Editing an antibody Fv against an archaeal HPF/RaiA family protein

The target, a ribosome-associated protein from a Candidatus Woesearchaeota archaeon, possibly one domain of it: MNEIQYSGISDLNEEERDTLNEISSKSYEKIKNLLKKDDTTVSVHIKTYRQKGEKKKYSVTVKALAPATSIFRSGTTNWIFANALNDAFDRVQNEIKNHFKM

The starting antibody Fv: VH: QVQLVQSGGEVKKPGASVKVSCKASGYTFTNYYSSWVRQAPGQGLEWMGWIDPDDGDTNYEQKFQGRVTMTTDTSTGTAYMELRSLTSDDTAVYYCARRGYSSGGSSGYSRLDVWGQGTTVTVSS VL: DIQLTQSPDSLAVSLGERATINCKSSQSVYLSNLELDYLAWYQQKPGQPPKLLIYWAKVRYSGVPDRFSGSGSGTDFTLTISSLQAEDVAVYYCQQGYGGRLTFGGGTKVDIK

Backbone model:
């Protein structure tokens, strides 16, 4: 759990925070397996933007690193939180695969 | 109307296998994990594992690994749990339960919000 | 690995009085970086499947009467029924979901005195 670091979560409600936990935990295991490093760290930064009215837009930045590796980073924006998360994590996974020619 | 309907009760001999079905209706089946929980007579609840019907990913409780297989048929919206090498300790009511839904997909680690009616499995010689 | 211990095993409470059920976890179920306690409470009446009452330690599930409340954080949790009704005779279970693997407490049987 401490292998995943979160920031910018103050505007997230409980359902959004639970969604963040599930998607990030599953994606962390995939990233760790791709990097083949048990001490892999993943950071997830959330920025929320409110339009006039109630609707929120989400900016998600994901950064993955392990000792003696490059830093792999992505950023996405979406009106649907889970979509922004999945897209950001998919992009990081793809960057890792491209780096190691997987 | 969200509903989980399970197959009927079964009597088995030690060493046999049992496969329990759980038919879902009233929701998008692939958006929710299916969990299985059992309850021996007069005892508490025991979680057995879950399956993600979207990609077939499973997580089994350690004591059942090697003996349990969870599957789904997304065309019928049905979850299955097969328990092999039965002993009398496996006599129980077996429940399927849906993990709670959150916006944008699979969430609800902490809750099972809809339960099937239960399937009684009796293992006796 | 996370064990939940409920107390008491059984409880008899007069109609209209307060019932208090405790659940203690062997390890914290509080995810501090997201500020969530992964603890739920269920009610099981004789011959029925369990029904969800409370999740995230304190949030009442839809349709649950407000006489049911949850409190606590980390390792120590409480389910309170503020004014026991006849239909509340049941066994109550706590359940943790920290890390995606679930365990249940041993149950607390609530009867009318």
């Amino acid at each position: 759990m401490n292998e995943i670091q979160y920031s910018g979560i103050s505007d997230l409600n409980e359902e959004e925070r639970d969604t963040l936990n599930e998607i990030s935990s599953k994606s962390y295991e995939k990233i760790k397996n791709l990097l083949k490093k048990d001490d892999t760290t993943v950071s997830v930064h959330i920025k929320t933007y409110r339009q006039k009215g109630e609707k929120k837009k989400y900016s998600v930045t994901v950064k993955a690193l392990a000792p003696a590796t490059s830093i792999f980073r992505s950023g996405t924006t979406n009106w649907i939180f889970a979509n922004a998360l999945n897209d950001a994590f998919d992009r990081v996974q793809n960057e890792i695969k491209n780096h190691f020619k997987m | 109307q969200v509903q989980l309907v399970q197959s009927g009760g079964e009597v088995k001999k030690p060493g046999a296998s049992v496969k329990v079905s759980c038919k879902a209706s009233g929701y998008t089946f692939t958006n929710y994990y299916s969990s299985w929980v059992r309850q021996a007579p007069g005892q508490g609840l025991e979680w057995m594992g879950w399956i993600d019907p979207d990609d077939g990913d499973t997580n089994y409780e350690q004591k059942f690994q090697g003996r349990v297989t969870m599957t789904t048929d997304t065309s019928t919206g049905t979850a299955y749990m097969e328990l092999r090498s039965l002993t009398s300790d496996d006599t129980a009511v077996y429940y399927c339960a849906r993990r709670g839904y959150s916006s944008g997909g699979s969430s609800g680690y902490s809750r099972l919000d809809v339960w099937g009616q239960g399937t009684t499995v009796t293992v006796s010689s | 690995d996370i064990q939940l211990t409920q107390s008491p095993d059984s409880l008899a409470v007069s109609l209209g009085e307060r019932a208090t059920i405790n659940c203690k976890s062997s390890q914290s179920v509080y995810l501090s970086n997201l500020e969530l306690d992964y603890l739920a409470w269920y009610q099981q009446k004789p011959g029925q499947p369990p029904k969800l009452l409370i999740y995230w330690a304190k949030v009442r599930y839809s349709g649950v009467p407000d006489r049911f409340s949850g409190s606590g954080s980390g390792t120590d949790f409480t389910l309170t029924i503020s004014s026991l009704q006849a239909e509340d005779v049941a066994v109550y279970y706590c359940q943790q979901g920290y890390g995606g693997r679930l365990t249940f407490g041993g149950g607390t049987k609530v009867d009318i005195k």

The site centers on a helical stretch of the target, with acidic Glu14, Glu15, Asp18 and Glu22 alongside basic Arg17 and Lys26, next to a strand carrying Ile4 and Tyr6. At the start, the antibody's CDR-H2 loop meets Lys26, CDR-H3 and CDR-L2 face the acids, and CDR-L1 spans helix and strand.

Binder residues are marked VH or VL and numbered sequentially along each chain; unmarked residues are the target's. The reference is the best design so far, beginning with the starting Fv. All structures and binding outcomes here come from computation, not measurement.

1. Problem: Would VL Gly100Arg be expected to raise or lower binding relative to the reference? Solution: Raise it, most likely, and the edit is kept. The CDR-L3 glycine makes no lasting contact, whereas arginine lies along Glu22, Ser25 and Lys26 and forms a salt bridge with Glu22. Added reach and complementary charge plausibly explain the gain. VH Tyr33 also settles against Glu22.

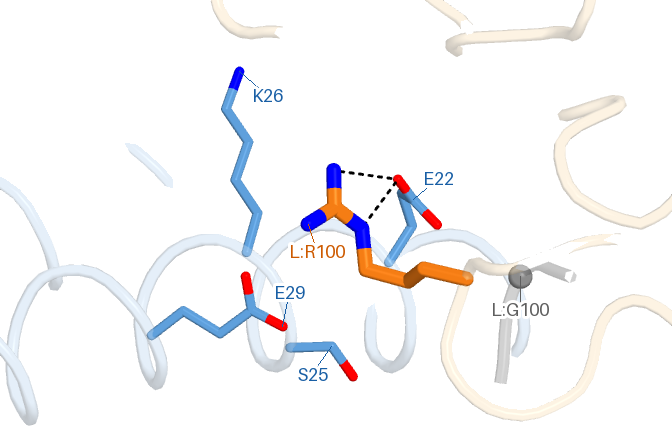
VL Gly100Arg near Glu22, Ser25, Lys26 and Glu29, with the old residue gray, the new one orange and the target's residues blue. Dashes in these pictures mark polar contacts in a single prediction; the text goes by what most predictions agree on, which may be fewer bonds.

2. Problem: Is VH Tyr33Phe + VH Asp52Asn + VH Tyr109Ile + VL Trp56Gly predicted to bind more tightly or more loosely? Solution: More loosely, so the reference stands. Without its hydroxyl, VH Phe33 loses the hydrogen bond to Glu22, and neutral VH Asn52 gives up the salt bridge to Lys26. VH Ile109 holds Asp18 but releases Thr19 and Glu22, while VL Gly56 has no ring to cover Glu14, Glu15 and Asp18. Any of these losses could contribute.

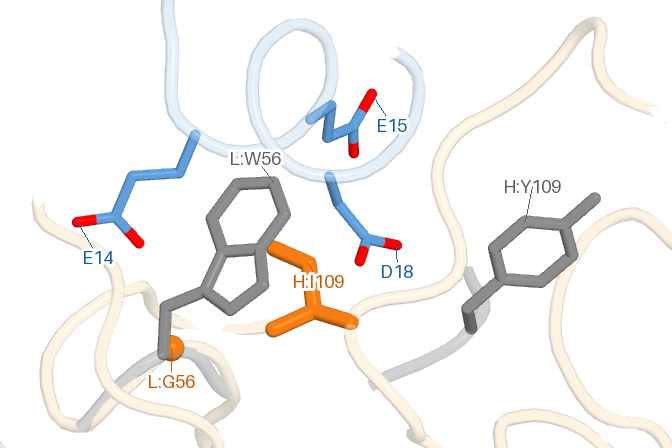
VH Tyr109Ile and VL Trp56Gly near Glu14, Glu15 and Asp18, with the old binder laid onto the new pose.

3. Problem: What is the computed verdict on VH Arg99His + VL Leu31Gln + VL Asn33Trp + VL Arg100Gln? Solution: Strongly unfavorable, and the variant is dropped. In the reference, both arginines pair with Glu22, VL Leu31 touches Asn21 and VL Asn33 rests on Tyr6. The variant cannot be placed reliably, so its contacts are unknown. Removing positive charge opposite Glu22 is a plausible cause, though the bulky tryptophan may also matter.

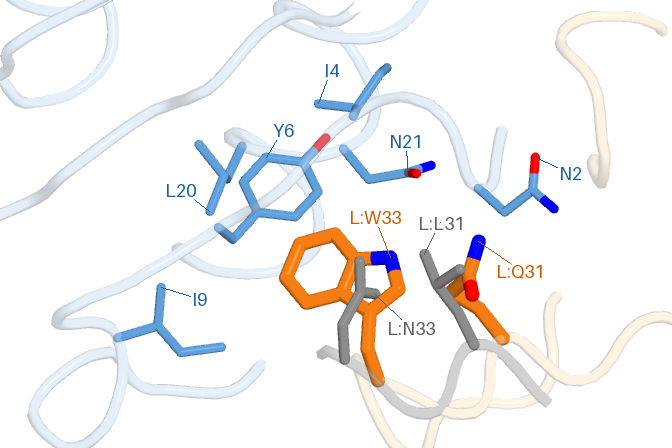
VL Asn33Trp and VL Leu31Gln, shown with Asn2, Ile4, Tyr6, Ile9, Leu20 and Asn21.

4. Problem: Would VL Trp56Tyr + VL Tyr98Val be expected to strengthen or weaken binding? Solution: Strengthen it, most likely, and both edits carry forward. In CDR-L2, tyrosine covers Glu14, Glu15 and Asp18 as tryptophan does, but adds hydrogen bonds to Glu15 and Asp18. A hydroxyl donor suits these carboxylates. VL position 98 stays clear of the target with either residue, so VL Tyr56 is the likelier contributor.

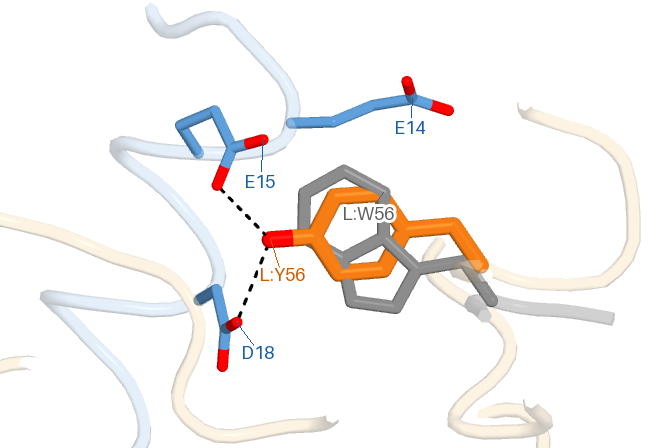
VL Trp56Tyr beside Glu14, Glu15 and Asp18.

5. Problem: Does the model have VH Asp55Thr + VL Arg100Met binding more tightly or more loosely? Solution: Far more loosely, and neither edit is kept. VH Thr55 loses the aspartate's salt bridge to Lys26. VL Met100 still leans on Lys26 and removes a positive charge from its vicinity, but forfeits Ser25 and the salt bridge to Glu22. The lost charge pairs apparently outweigh any relief from repulsion.

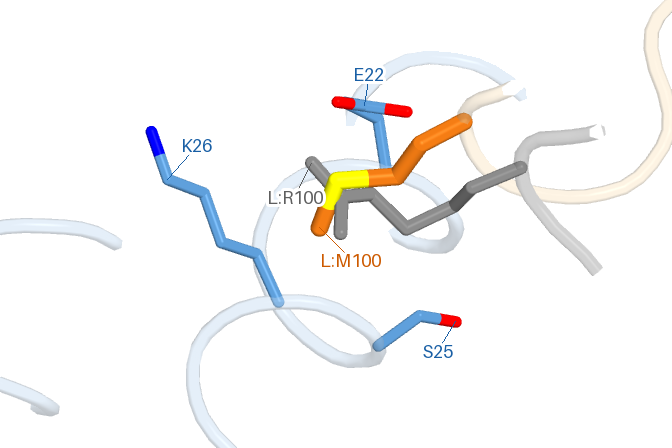
VL Arg100Met beside Glu22, Ser25 and Lys26.

6. Problem: What is the predicted verdict on VH Tyr101Val + VH Tyr109Arg + VL Asn33Gln + VL Tyr61Ala? Solution: Favorable, making this the reference. In CDR-H3, VH Arg109 keeps the backbone hydrogen bond to Asp18 and trades the ring's packing against Asp18 and Thr19 for a salt bridge to Glu22. The longer VL Gln33 hydrogen-bonds to the backbone of Tyr6 as well as Ile4. VH Val101 gives up contact with Ala82, and VL position 61 remains off the interface. The new polar links may explain the gain, but no edit is isolated.

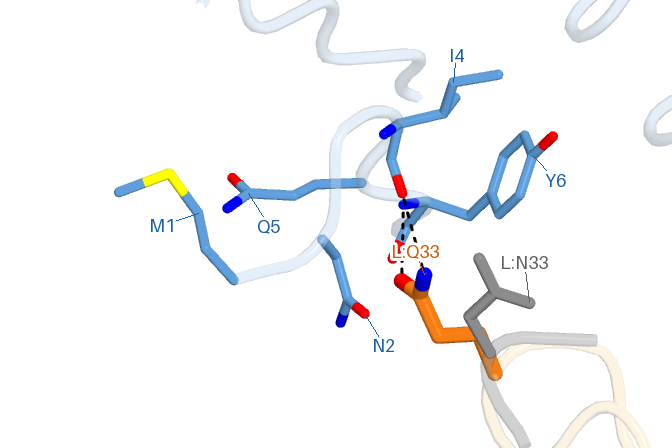
VL Asn33Gln beside the target's first residues, including Asn2, Ile4, Gln5 and Tyr6.

7. Problem: Would VL Tyr56Trp alone be expected to raise or lower binding? Solution: Lower it, most likely, so tyrosine stays. Tryptophan still covers Glu14, Glu15 and Asp18, but the hydrogen bonds to Glu15 and Asp18 disappear. This isolated reversal suggests that the hydroxyl is worth more here than a larger ring.

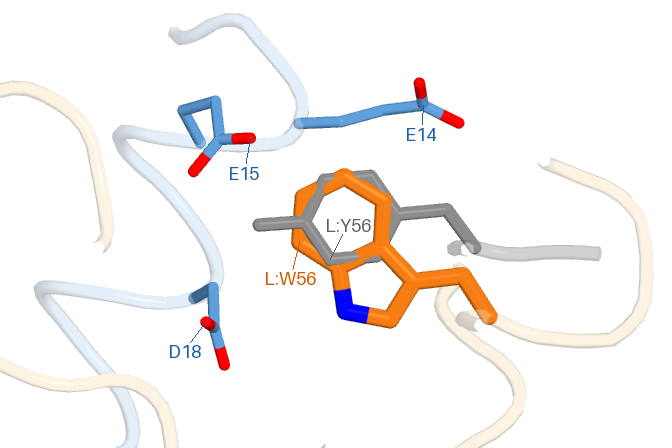
VL Tyr56Trp next to Glu14, Glu15 and Asp18.

8. Problem: Should VH Ser107Gly + VL Leu34Val give tighter or looser predicted binding? Solution: Tighter, and this becomes the reference. VH Ser107 has no persistent contact, but glycine hydrogen-bonds through its backbone to Glu15 and Thr19, perhaps because it lets CDR-H3 bend closer. VL Val34 preserves leucine's contacts with Tyr6, Arg17 and Asn21, though VL Gln33 loses its bond to the Tyr6 backbone. The contacts point toward the glycine, without proving it responsible.

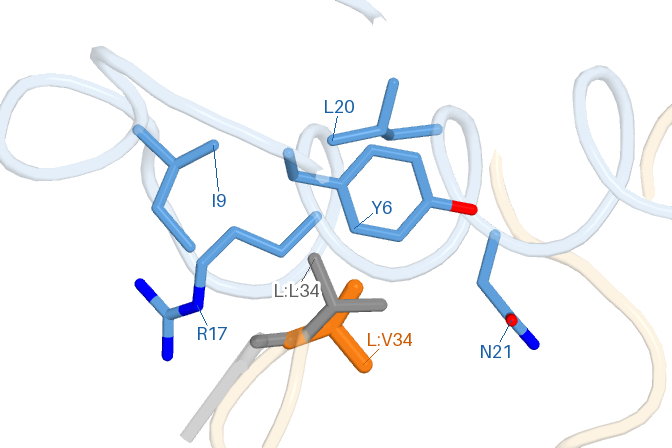
VL Leu34Val among Tyr6, Ile9, Arg17, Leu20 and Asn21.

9. Problem: What is the modelled verdict on VH Asp54Glu + VH Ser102Lys + VH Arg109His + VL Tyr56Trp? Solution: Unfavorable, so the reference holds. VH His109 touches Glu22 without arginine's salt bridge, and VL Trp56 again lacks tyrosine's hydrogen bonds. VH Ser102 only grazes Asn86, while its lysine replacement brings a like charge near Lys26. VH position 54 engages nothing either way. VH Val101, which in the reference now rests on Glu22 and Ile23, loses both. Several changes could share the blame.

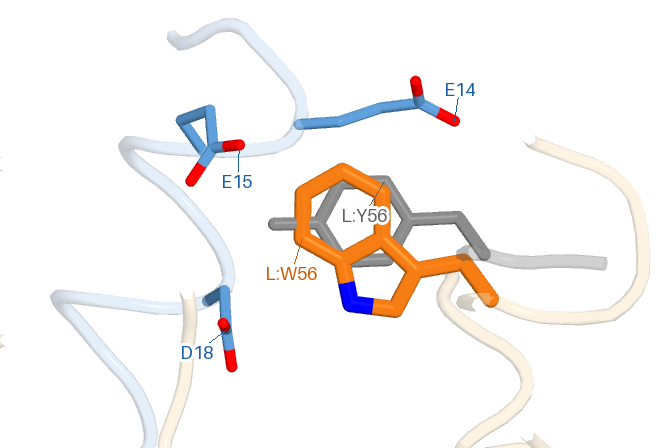
VL Tyr56Trp with Glu14, Glu15 and Asp18.

10. Problem: Would VH Gly104Arg + VL Tyr56Trp be expected to help or hurt binding? Solution: Hurt it greatly, so both edits are set aside. VH Gly104 skims Ile80, Ala82 and Asn83, and arginine finds no stable partner. VL Trp56 lacks the bonds to Glu15 and Asp18, VH Val101 leaves Glu22 and Ile23, and VH Asp57 stops resting on Lys26. The drop exceeds that for tryptophan alone, perhaps because CDR-H3 is disturbed too.

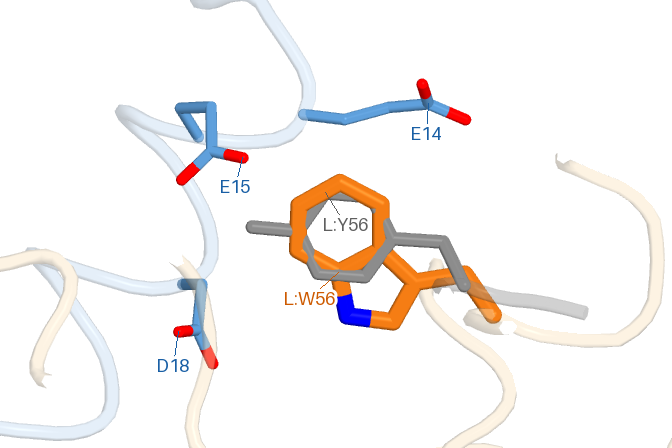
VL Tyr56Trp facing Glu14, Glu15 and Asp18.

11. Problem: Is VL Glu35Lys + VL Tyr56Trp computed to bind more tightly or more loosely? Solution: Much more loosely, leaving the reference in place. In CDR-L1, VL Glu35 has a backbone hydrogen bond with Arg17, which lysine only brushes. A positive charge beside Arg17 may compound the loss of the tyrosine's hydrogen bonds. CDR-H3 also loses links to Asp18, Thr19 and Ile23.

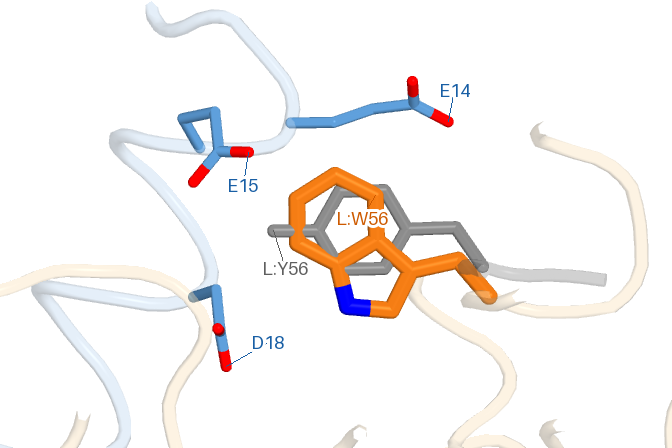
VL Tyr56Trp alongside Glu14, Glu15 and Asp18.

12. Problem: What is the expected verdict on VL Asp37Gln + VL Tyr56Trp? Solution: Unfavorable, and neither edit is adopted. VL position 37 does not engage the target with either residue. The missing hydrogen bonds from VL position 56 could account for the decline, although VH Val101 also slips off Glu22.

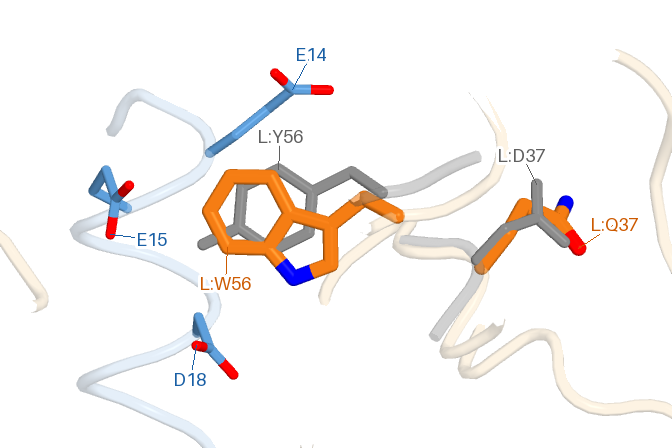
VL Tyr56Trp and VL Asp37Gln, shown with Glu14, Glu15 and Asp18.

13. Problem: Would VH Gly104Arg + VL Leu31Asn be expected to raise or lower binding? Solution: Neither; binding likely stays about the same, and the reference is retained. This time VH Arg104 reaches past glycine's faint contacts to lie against Asn86 and pair with Asp90. VL position 31 just grazes Asn21 before and after. The contacts do not explain why the added salt bridge brings no gain, but this arginine appears tolerable in a variant that keeps VL Tyr56.

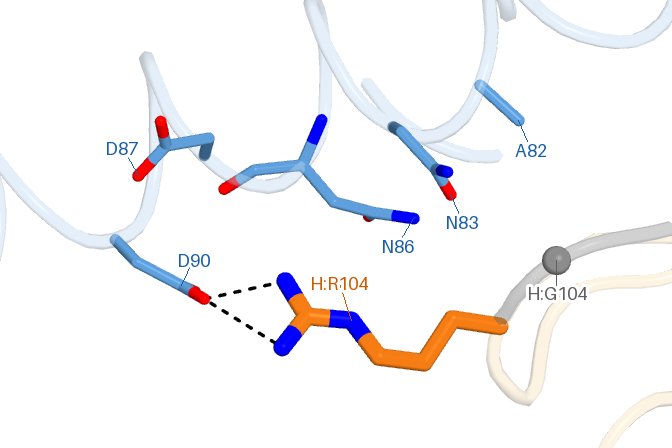
VH Gly104Arg near Ala82, Asn83, Asn86, Asp87 and Asp90.

14. Problem: Would VH Val101Ala + VH Gly108Tyr + VL Val34Leu + VL Leu36Phe bind more tightly or more loosely in the model? Solution: Far more loosely, so the edits are discarded. VH Ala101 no longer reaches Glu22 and Ile23. VH Tyr108 lies across Glu15, Asp18 and Thr19 but loses glycine's backbone bond to Asp18, and VH Arg111 loses its salt bridge there. VL Leu34 matches valine's contacts, while VL Phe36 gives up Glu14. Despite new polar links elsewhere, including VL Glu35 to Arg17, the rings may crowd the area around Asp18.

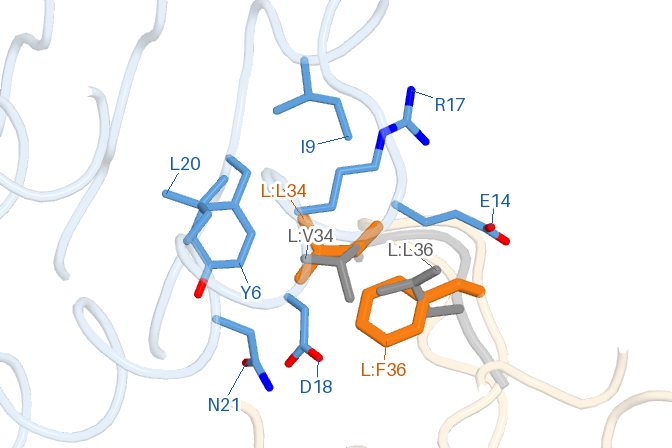
VL Val34Leu and VL Leu36Phe near Tyr6, Glu14, Arg17, Asp18 and Asn21.

15. Problem: What is the predicted verdict on VH Arg99Lys + VH Gly104Lys + VH Gly107Ser + VL Glu35Phe? Solution: Unfavorable, and the reference remains. VH Lys99 scarcely reaches Glu22, losing arginine's salt bridge, and VH Lys104 finds no partner. VH Ser107 exchanges the backbone bonds to Glu15 and Thr19 for a hydrogen bond to Glu22. VL Phe35 rests on Ile9 and Arg17 but loses the backbone bond to Arg17. The replacement contacts seem not to repay the losses.

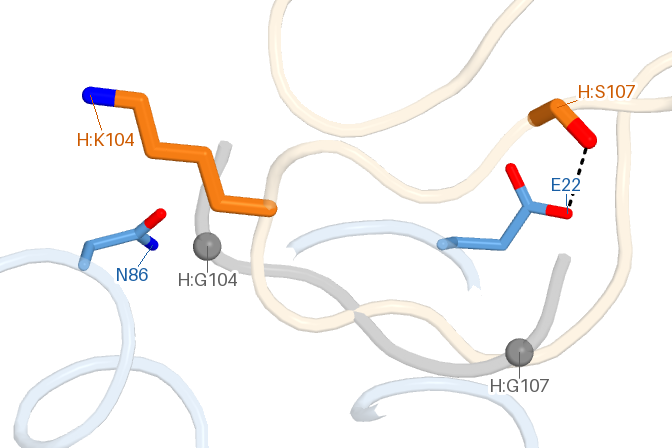
VH Gly107Ser and VH Gly104Lys with Glu22 and Asn86, the old binder laid onto the new pose.

The best design is variant 8, which has a confidently modelled interface and is predicted to bind far better than the start. It carries VH Tyr101Val + VH Ser107Gly + VH Tyr109Arg + VL Asn33Gln + VL Leu34Val + VL Trp56Tyr + VL Tyr61Ala + VL Tyr98Val + VL Gly100Arg.

Its sequence: VH: QVQLVQSGGEVKKPGASVKVSCKASGYTFTNYYSSWVRQAPGQGLEWMGWIDPDDGDTNYEQKFQGRVTMTTDTSTGTAYMELRSLTSDDTAVYYCARRGVSSGGSGGRSRLDVWGQGTTVTVSS VL: DIQLTQSPDSLAVSLGERATINCKSSQSVYLSQVELDYLAWYQQKPGQPPKLLIYYAKVRASGVPDRFSGSGSGTDFTLTISSLQAEDVAVYYCQQGVGRRLTFGGGTKVDIK

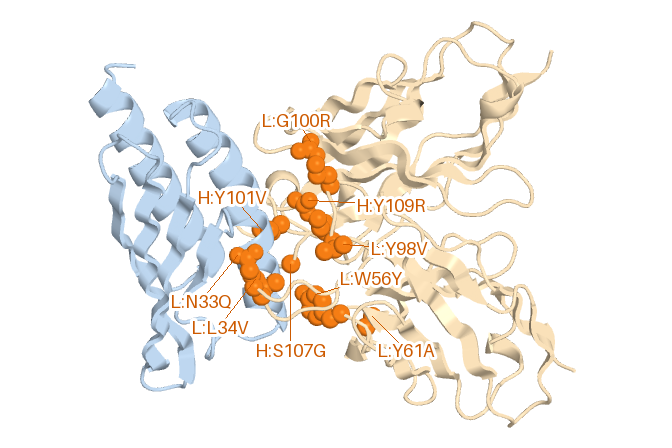
The whole final complex, with the target pale blue, the binder pale orange and side chains that differ from the start as orange spheres.

So what does this target want? The predictions favor positive charge and hydrogen-bond donors against its acidic helix: VH Arg99 and VH Arg109 for Glu22, and VH Arg111 and VL Tyr56 for Glu15 and Asp18. VL Arg100 helps when introduced, although it is not among the final model's firm contacts. Toward Lys26 and Lys30 the preference reverses, with VH Asp52, VH Asp55 and VH Asp57 supplying negative charge.

The favored design also has glycines at VH positions 107 and 108, whose backbones bond to the helix, and a compact hydrophobic VH Val101 against Ile23. In CDR-L1, VL Gln33 bonds to the strand backbone, aliphatic VL Val34 and VL Leu36 flank Arg17, and VL Tyr38 bonds to Asp18 and Asn21.

The clearest thing to avoid is trading VL Tyr56 for tryptophan. With less certainty, since the edits come in groups, the predictions also disfavor removing charge partners of Glu22 or Lys26, placing lysine near Arg17 or Lys26, and putting bulky rings at VH position 108 and VL position 36.